The target is a yeast cytochrome b5 heme-binding domain-containing protein.

Target sequence: MTRSQLALYNGEDKPEMYVAIKGYVYDVTSNAKSYGPGKAYHSLVARDCSRMLGMNILNVAKLYPEDGNSATNEPNHRRSEIDTWSVSDLTERQQATVDKWELFFKKRYRIVAVIVDHGFKTV

Starting nanobody (VHH), numbered sequentially along the chain: QVQLQESGGGLVQAGGSLRLSCAASGSTLSDKSVGWYRQAPGKQRELVAVILLTLPSYADSVKGRFTISRDNAKNTVYLQMDSLRPEDTAVYYCNAWTLDPSGPDYWGQGTQVTVSS

Predicted complex (target, then binder):
């Protein structure tokens, strides 16, 4: 599925709640206490949240705190989409944290899709 | 048969600090969401802080003042409460829940925190 399709699986536009990690989409609908609208981890829902997990950040606005770009992000903030998924510029410790989260999810949730447009910046 | 036991509550002056502990027996906390809720007299129970794996989350009213952490070796979750205010006065409950919505929730008995002005 595309990132735009994934954005619908937020428990409101569609009843299912999906979280993607490292491009794999997990169905977390069964854990509405953690992921439901208004709940503590809802900001992870309907996106690939790999960067958020590696940085231990739930507030998307804090992923790129300076008005200037974070190093690897695309320049100029004419963006329509914030990059919540890129991990290659994170420290080795942060990338290991993402891997720990991926293993945690794989043990608990079904994979229902893969993200197909992480390499694209068209549209 | 998970049992949660809170400790560390008490009376403290405004601006002071307390550290609450939530120790578990009968199951590990490392694979659960563990949260601290509070309930002031006549008010609904509200979420204060929660930790899942490595990732803490806080209510806006306590952000920057409270820190949740876990020690998996002691099977214990902590709430460090700094810069306490009278409005933080409540009974604080530890809550743990599994990933399955039909699975059991576990609650402690609560610990009283009283912040005098």
């Amino acid at each position: 599925m595309t990132r735009s399709q994934l954005a619908l699986y937020n428990g409101e536009d569609k009843p299912e709640m999906y979280v993607a990690i490292k491009g794999y989409v997990y169905d977390v609908t069964s854990n509405a206490k953690s992921y439901g609208p208004g709940k503590a981890y809802h900001s992870l829902v309907a996106r690939d949240c790999s960067r958020m997990l590696g940085m231990n950040i739930l507030n998307v606005a804090k992923l790129y705190p300076e008005d200037g770009n974070s190093a690897t992000n695309e320049p100029n903030h004419r963006r329509s989409e914030i990059d919540t998924w890129s991990v290659s510029d994170l420290t080795e410790r942060q990338q290991a944290t993402v891997d720990k989260w991926e293993l945690f999810f794989k043990k608990r949730y079904r994979i229902v899709a893969v993200i197909v447009d992480h390499g694209f910046k068209t549209v | 048969q998970v049992q949660l036991q809170e400790s560390g509550g008490g009376l403290v002056q405004a601006g002071g600090s307390l550290r609450l502990s939530c120790a578990a027996s009968g199951s590990t906390l490392s694979d659960k969401s563990v949260g601290w809720y509070r309930q002031a007299p006549g008010k609904q129970r509200e979420l204060v802080a929660v930790i899942l794996l490595t990732l803490p989350s806080y209510a806006d009213s306590v952000k920057g003042r409270f820190t949740i952490s876990r020690d998996n070796a002691k099977n214990t979750v902590y709430l460090q409460m700094d810069s306490l205010r009278p409005e933080d006065t409540a009974v604080y409950y530890c809550n743990a829940w599994t990933l399955d919505p039909s699975g059991p929730d576990y609650w402690g008995q609560g610990t009283q925190v009283t912040v005098s002005s």

All structures and binding changes described here are computed for each mutant, not measured.

The p.Leu55Ser edit in the binder's CDR2 is strongly disfavored by the calculation, and the starting design remains the reference. Leu55 packs against the target's Tyr41, Leu44, Asn56, Leu58 and Trp101 and makes a backbone hydrogen bond to Tyr41. With serine, no reliable binding pose emerges. A small polar side chain probably cannot replace leucine on this largely hydrophobic patch.

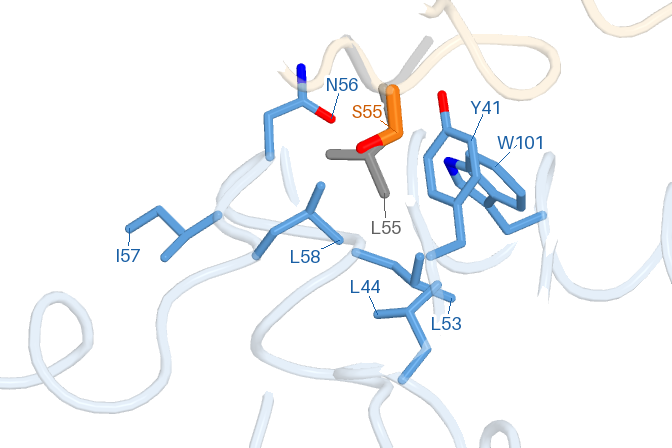
The p.Leu55Ser mutant laid onto the earlier pose near target Tyr41, Leu44, Leu58 and Trp101, with the old side chain gray, the new one orange and target residues blue. Here and below, any dashes link polar atoms that lie close in one sampled model; only those that persist from model to model count as bonds in the text.

With p.Leu52Met, also in CDR2, predicted affinity increases, and this mutant becomes the reference. Leu52 lies against the target's Tyr41, Trp101 and Phe104, with a backbone hydrogen bond to Tyr41. Methionine keeps all of this and also reaches Tyr35. Its longer, unbranched side chain appears to fit further into the aromatic cluster.

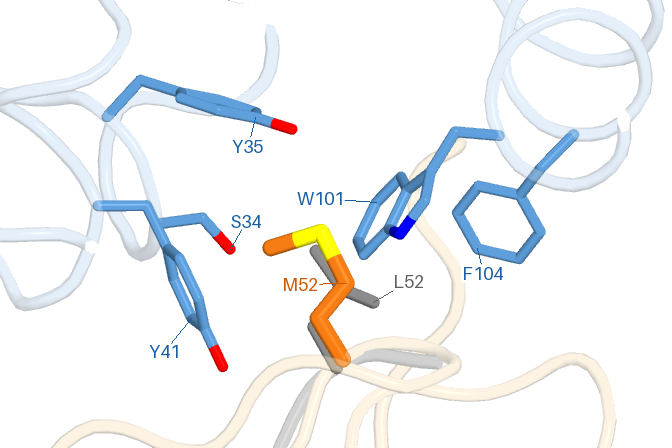
The p.Leu52Met edit with target Tyr35, Tyr41, Trp101 and Phe104.

The CDR1 edit p.Asp31Asn leaves predicted binding essentially unchanged and is not kept. Aspartate only grazes the target's Arg108, and asparagine does the same. The negative charge seems to contribute little here, despite the nearby arginine.

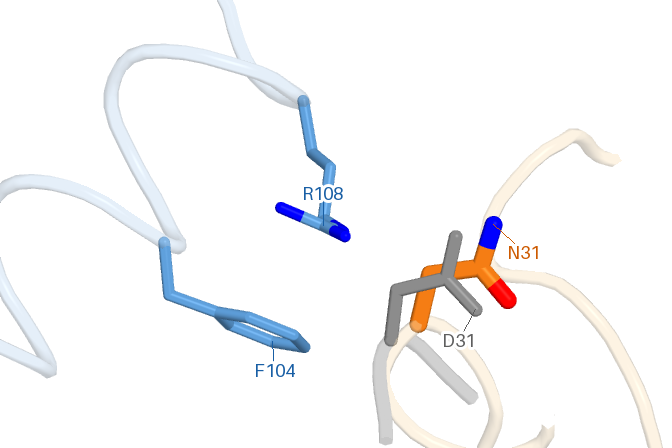
The p.Asp31Asn edit with target Phe104 and Arg108.

In CDR2, p.Ser57Tyr is predicted to boost binding and joins Met52 in the reference. Serine hydrogen-bonds to the backbone of the target's Ala40 and touches Ala40 and Tyr41. Tyrosine gives up the hydrogen bond and the Tyr41 contact, resting instead on Ala40 and Leu58. A broad ring across these nonpolar loop residues may be worth more than the small polar contact it replaces.

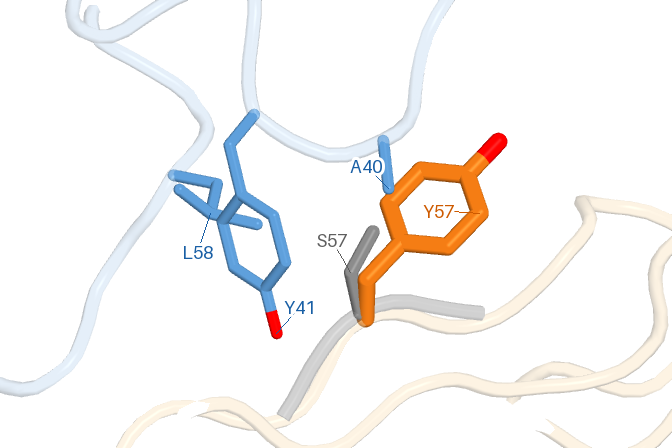
The p.Ser57Tyr edit with target Ala40, Tyr41 and Leu58.

The reversion p.Met52Leu is expected to reduce affinity, so methionine stays. Leucine retains the contacts with the target's Tyr41 and Trp101 and touches Phe104, but loses Tyr35. Hydrogen bonds appear elsewhere, from binder Ser33 to target Ser34 and from the backbone of binder Leu99 to target Ser30, without making up the difference. The advantage of methionine thus holds with Tyr57 present, and again coincides with reaching Tyr35.

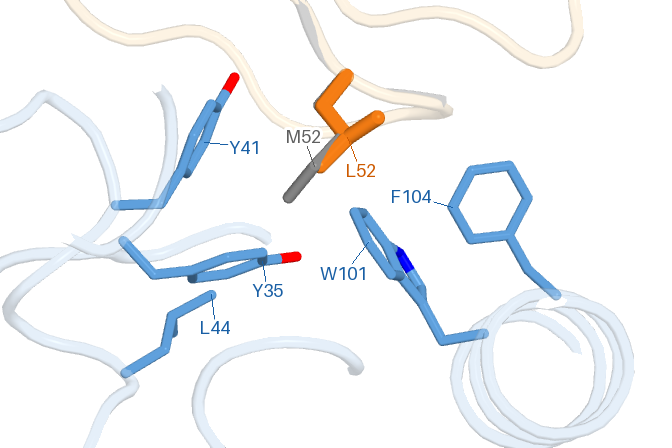
The p.Met52Leu edit with target Tyr35, Tyr41, Trp101 and Phe104.

Predicted affinity decreases with p.Tyr57Asn, and the reference keeps its tyrosine. Asparagine hydrogen-bonds to the backbone of the target's Ala40, as serine did, and still touches Leu58, but no longer packs against Ala40. This suggests that the ring's coverage of Ala40 and Leu58 together matters more than the hydrogen bond.

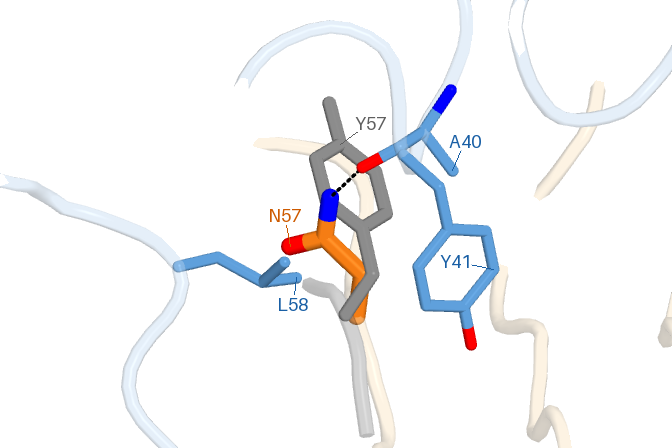
The p.Tyr57Asn edit with target Ala40, Tyr41 and Leu58.

The CDR2 edit p.Pro56Trp is predicted to diminish binding sharply and is discarded. Proline makes only glancing contact with the target's Tyr41, Asn56 and Leu58, yet the tryptophan mutant cannot be placed on the target with confidence. Proline restricts the backbone, so its role may be to hold the neighboring binder residues Leu55 and Tyr57 in position.

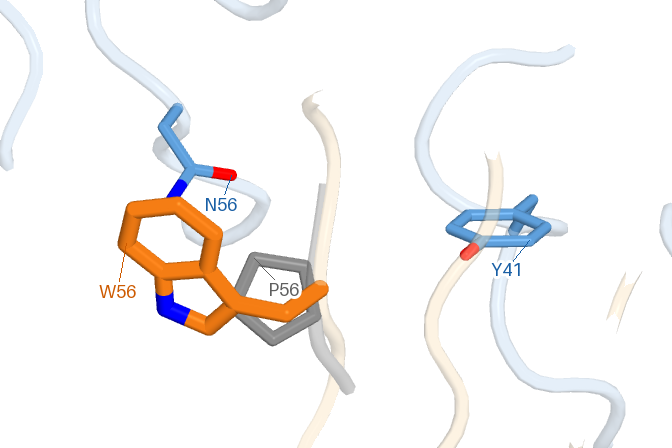
The p.Pro56Trp edit with target Tyr41 and Asn56.

The calculation disfavors p.Val50Pro, near the start of CDR2, and valine is retained. Val50 packs against the target's Ala40 and Tyr41, whereas proline touches only Tyr41. Further along the loop, binder Thr54 loses its backbone hydrogen bond to target Asn56. Proline lacks a backbone NH and often fits poorly in a strand, so it may disturb CDR2 beyond the edited position.

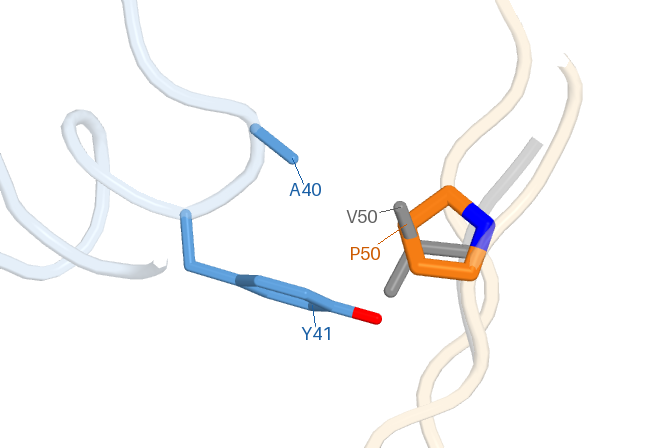
The p.Val50Pro edit with target Ala40 and Tyr41.

With p.Asp31Gln, predicted affinity stays about level, and the reference is unchanged. The longer glutamine forms a hydrogen bond to the target's Arg108, which aspartate only brushes. A bond at the edge of an interface competes with water, which may be why this one brings no clear gain.

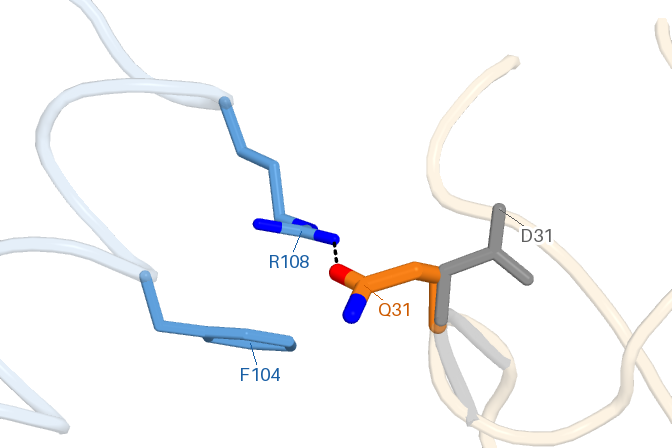
The p.Asp31Gln edit with target Phe104 and Arg108.

The p.Met52Phe mutant is expected to have greatly reduced affinity and is set aside. Phenylalanine keeps the backbone hydrogen bond to the target's Tyr41 and packs against Tyr41, Trp101 and Phe104, but misses Tyr35. Leucine makes the same contacts with a smaller penalty, so contacts alone do not explain the size of the drop. A rigid ring may fit poorly where flexible methionine can adapt.

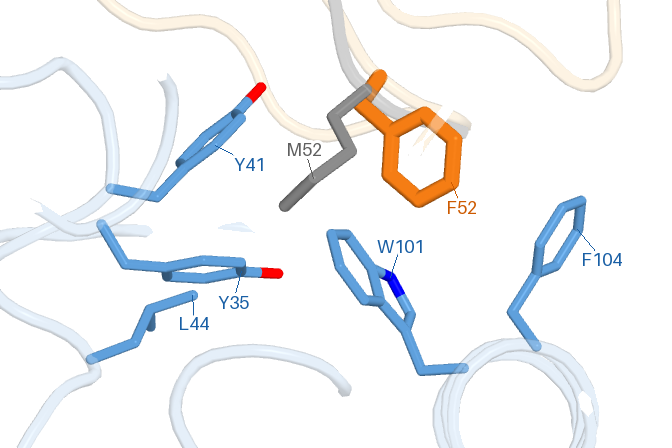
The p.Met52Phe edit with target Tyr35, Tyr41, Trp101 and Phe104.

The calculation is about neutral toward p.Thr54Asn in CDR2, which is not carried forward. Threonine makes a backbone hydrogen bond to the target's Asn56 and also hydrogen-bonds to Trp101. Asparagine preserves only the backbone bond. The link to Trp101 therefore looks dispensable, at least when another small polar residue takes this place.

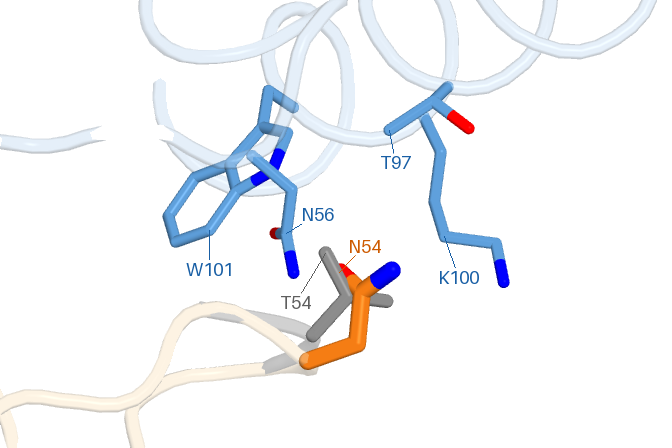
The p.Thr54Asn edit with target Asn56 and Trp101.

Predicted affinity decreases steeply with p.Tyr57Leu, so Tyr57 stays. The binder shifts on the target, and leucine leaves Ala40 to sit among the target's Tyr41, Leu53, Asn56, Leu58 and Trp101. In this pose, binder Met52 loses target Tyr35, and binder Thr54 loses its hydrogen bonds to target Asn56 and Trp101. Leucine seems to be drawn toward the patch that binder Leu55 occupies in the reference, gaining local contacts at the expense of the rest of CDR2.

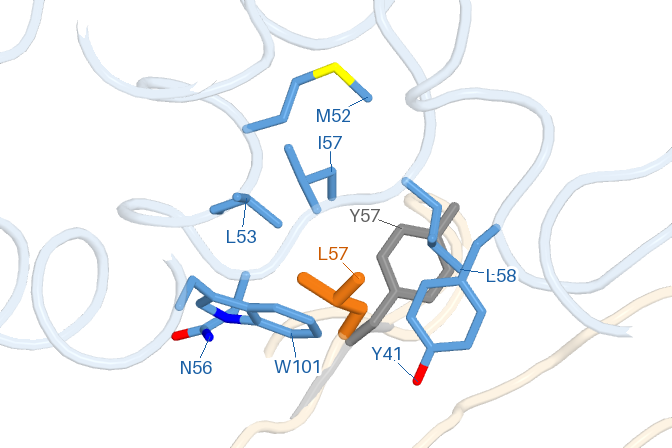
The p.Tyr57Leu edit, with the old binder laid onto the new pose, near target Tyr41, Leu53, Asn56, Leu58 and Trp101.

The p.Pro56Thr edit is heavily disfavored by the calculation and is dropped. Of the target residues that proline brushes, threonine grazes only Leu58, while binder Thr54 picks up a contact with target Thr97. These small changes do not account for so large a loss. Since threonine is close to proline in size, the result points to backbone shape more than crowding.

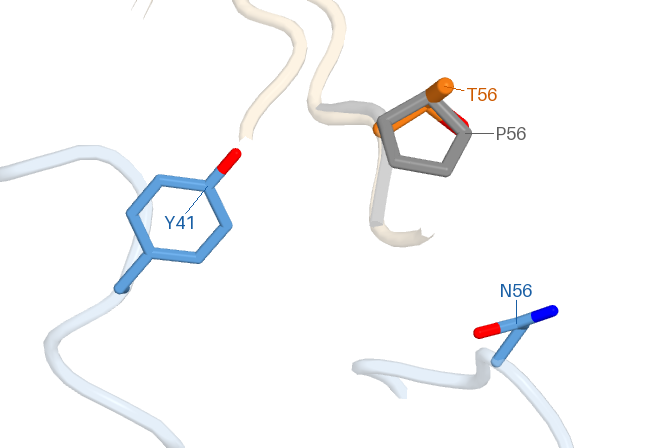
The p.Pro56Thr edit with target Tyr41 and Asn56.

The p.Leu55Lys edit is predicted to diminish binding severely, and leucine is retained. In the reference, Leu55 nestles against the target's Tyr41, Asn56, Leu58 and Trp101, with its backbone bonded to Tyr41. Lysine, like serine, yields no dependable pose. Its chain has nonpolar length, but burying the charged tip here is probably costly, which supports a need for a hydrophobic residue.

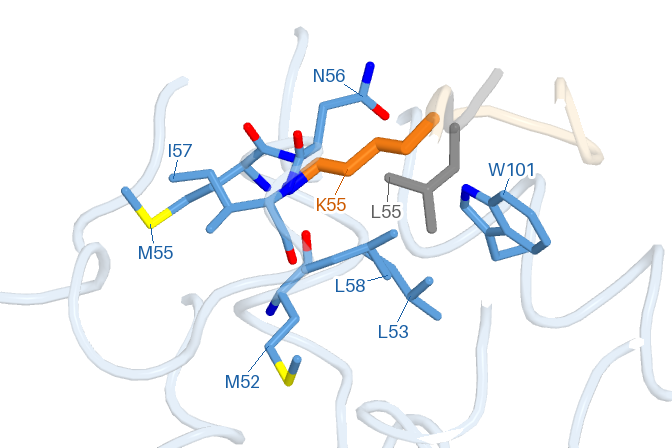
The p.Leu55Lys mutant laid onto the earlier pose near target Asn56, Leu58 and Trp101.

For p.Pro56Phe, the expected reduction in affinity is large, and the reference stands. Proline's light contacts with the target's Tyr41, Asn56 and Leu58 give way to a complex too uncertain to interpret. Bulk may add to the problem for phenylalanine and tryptophan, but what they share with threonine is the loss of proline's backbone constraint.

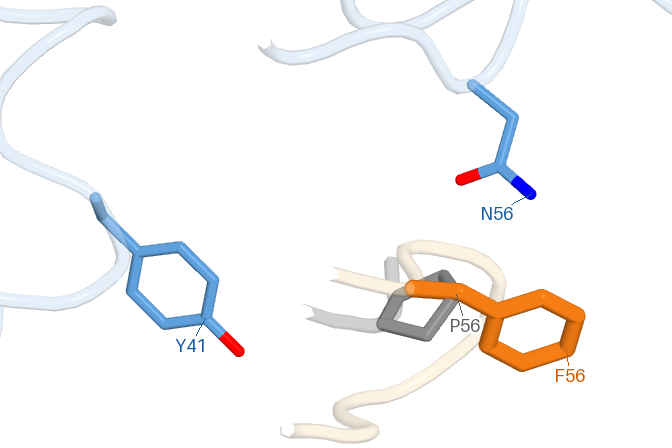
The p.Pro56Phe edit with target Tyr41 and Asn56.

In CDR3, p.Leu99Asn is predicted to boost binding substantially, and the mutant becomes the reference. Leu99 packs against the target's Asn31, Phe104, Arg108 and Tyr109. Asparagine loses Phe104 but keeps the others, hydrogen-bonds to the backbone of Arg108, and makes a backbone hydrogen bond of its own to Ser30. An amide probably suits this more polar site because it can pair with exposed target backbone, which a leucine side chain cannot do.

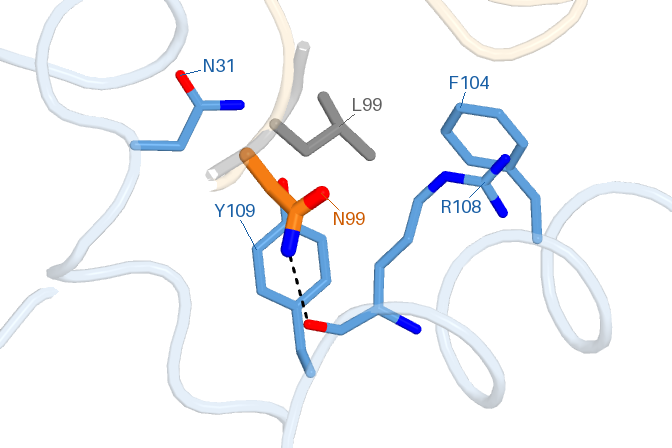
The p.Leu99Asn edit with target Asn31, Phe104, Arg108 and Tyr109.

With p.Leu53Gly in CDR2, predicted affinity decreases drastically, and the edit is not kept. Binder Leu53 lies along a target helix, against Lys100, Trp101 and Phe104. The glycine mutant has no credible binding pose. Removing the side chain presumably uncovers this nonpolar surface, and glycine's flexibility may also loosen the loop.

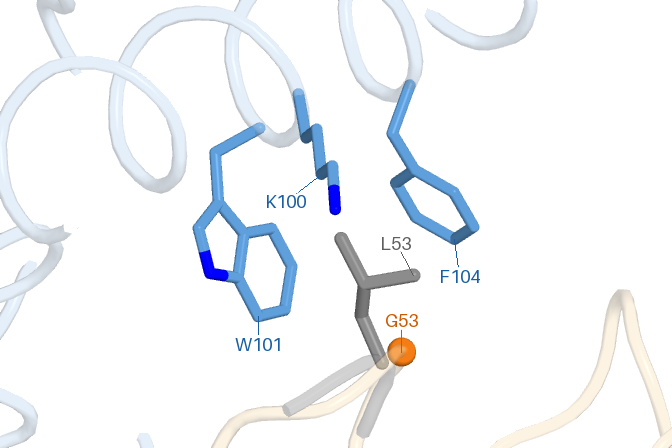
The p.Leu53Gly edit with target Lys100, Trp101 and Phe104.

The best design overall is p.Leu52Met+p.Ser57Tyr+p.Leu99Asn. It is strongly favored over the starting nanobody by the calculation, and its interface is modelled with confidence.

Final sequence: QVQLQESGGGLVQAGGSLRLSCAASGSTLSDKSVGWYRQAPGKQRELVAVIMLTLPYYADSVKGRFTISRDNAKNTVYLQMDSLRPEDTAVYYCNAWTNDPSGPDYWGQGTQVTVSS

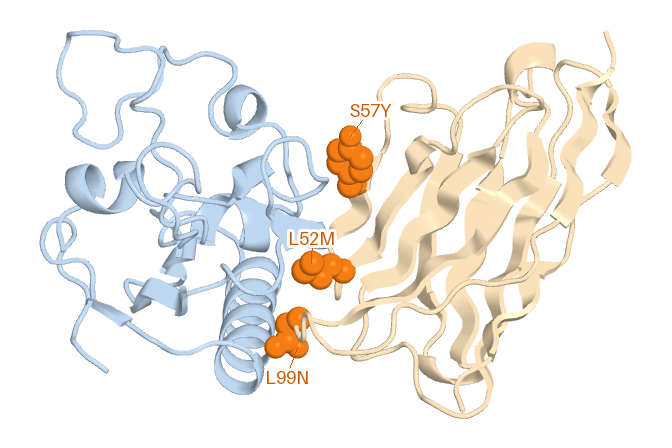
The whole final complex, with the target pale blue, the binder pale orange and the side chains that differ from the start as orange spheres.

Against this target, the predictions favor a mostly hydrophobic CDR2 covering the target's Tyr41, Leu58, Trp101 and Phe104, secured by backbone hydrogen bonds to Tyr41 and Asn56. On the binder, that means leucine at 53 and 55, a flexible methionine at 52 that reaches target Tyr35, and tyrosine at 57 across target Ala40 and Leu58. Val50 and Pro56 are best retained, the proline probably for loop shape.

In CDR3, the predictions favor more polar contacts, notably asparagine at 99, bonded to the target's Ser30 and Arg108. Binder Asn95, Trp97 and Asp105 engage target Lys33 through a hydrogen bond, packing and a salt bridge, respectively, while Trp97 also bonds to target Ser34 and binder Pro101 rests on target Ser30. These persist from the starting design, though no mutant tests them. Binder positions 31 and 54 tolerate the polar replacements tried, without gain.

The predictions argue against proline at binder position 50, phenylalanine or leucine at 52, glycine at 53, polar or charged residues at 55, replacing Pro56, and leucine or small polar residues at 57. Added contacts are no guarantee of better predicted binding, especially when they displace CDR2.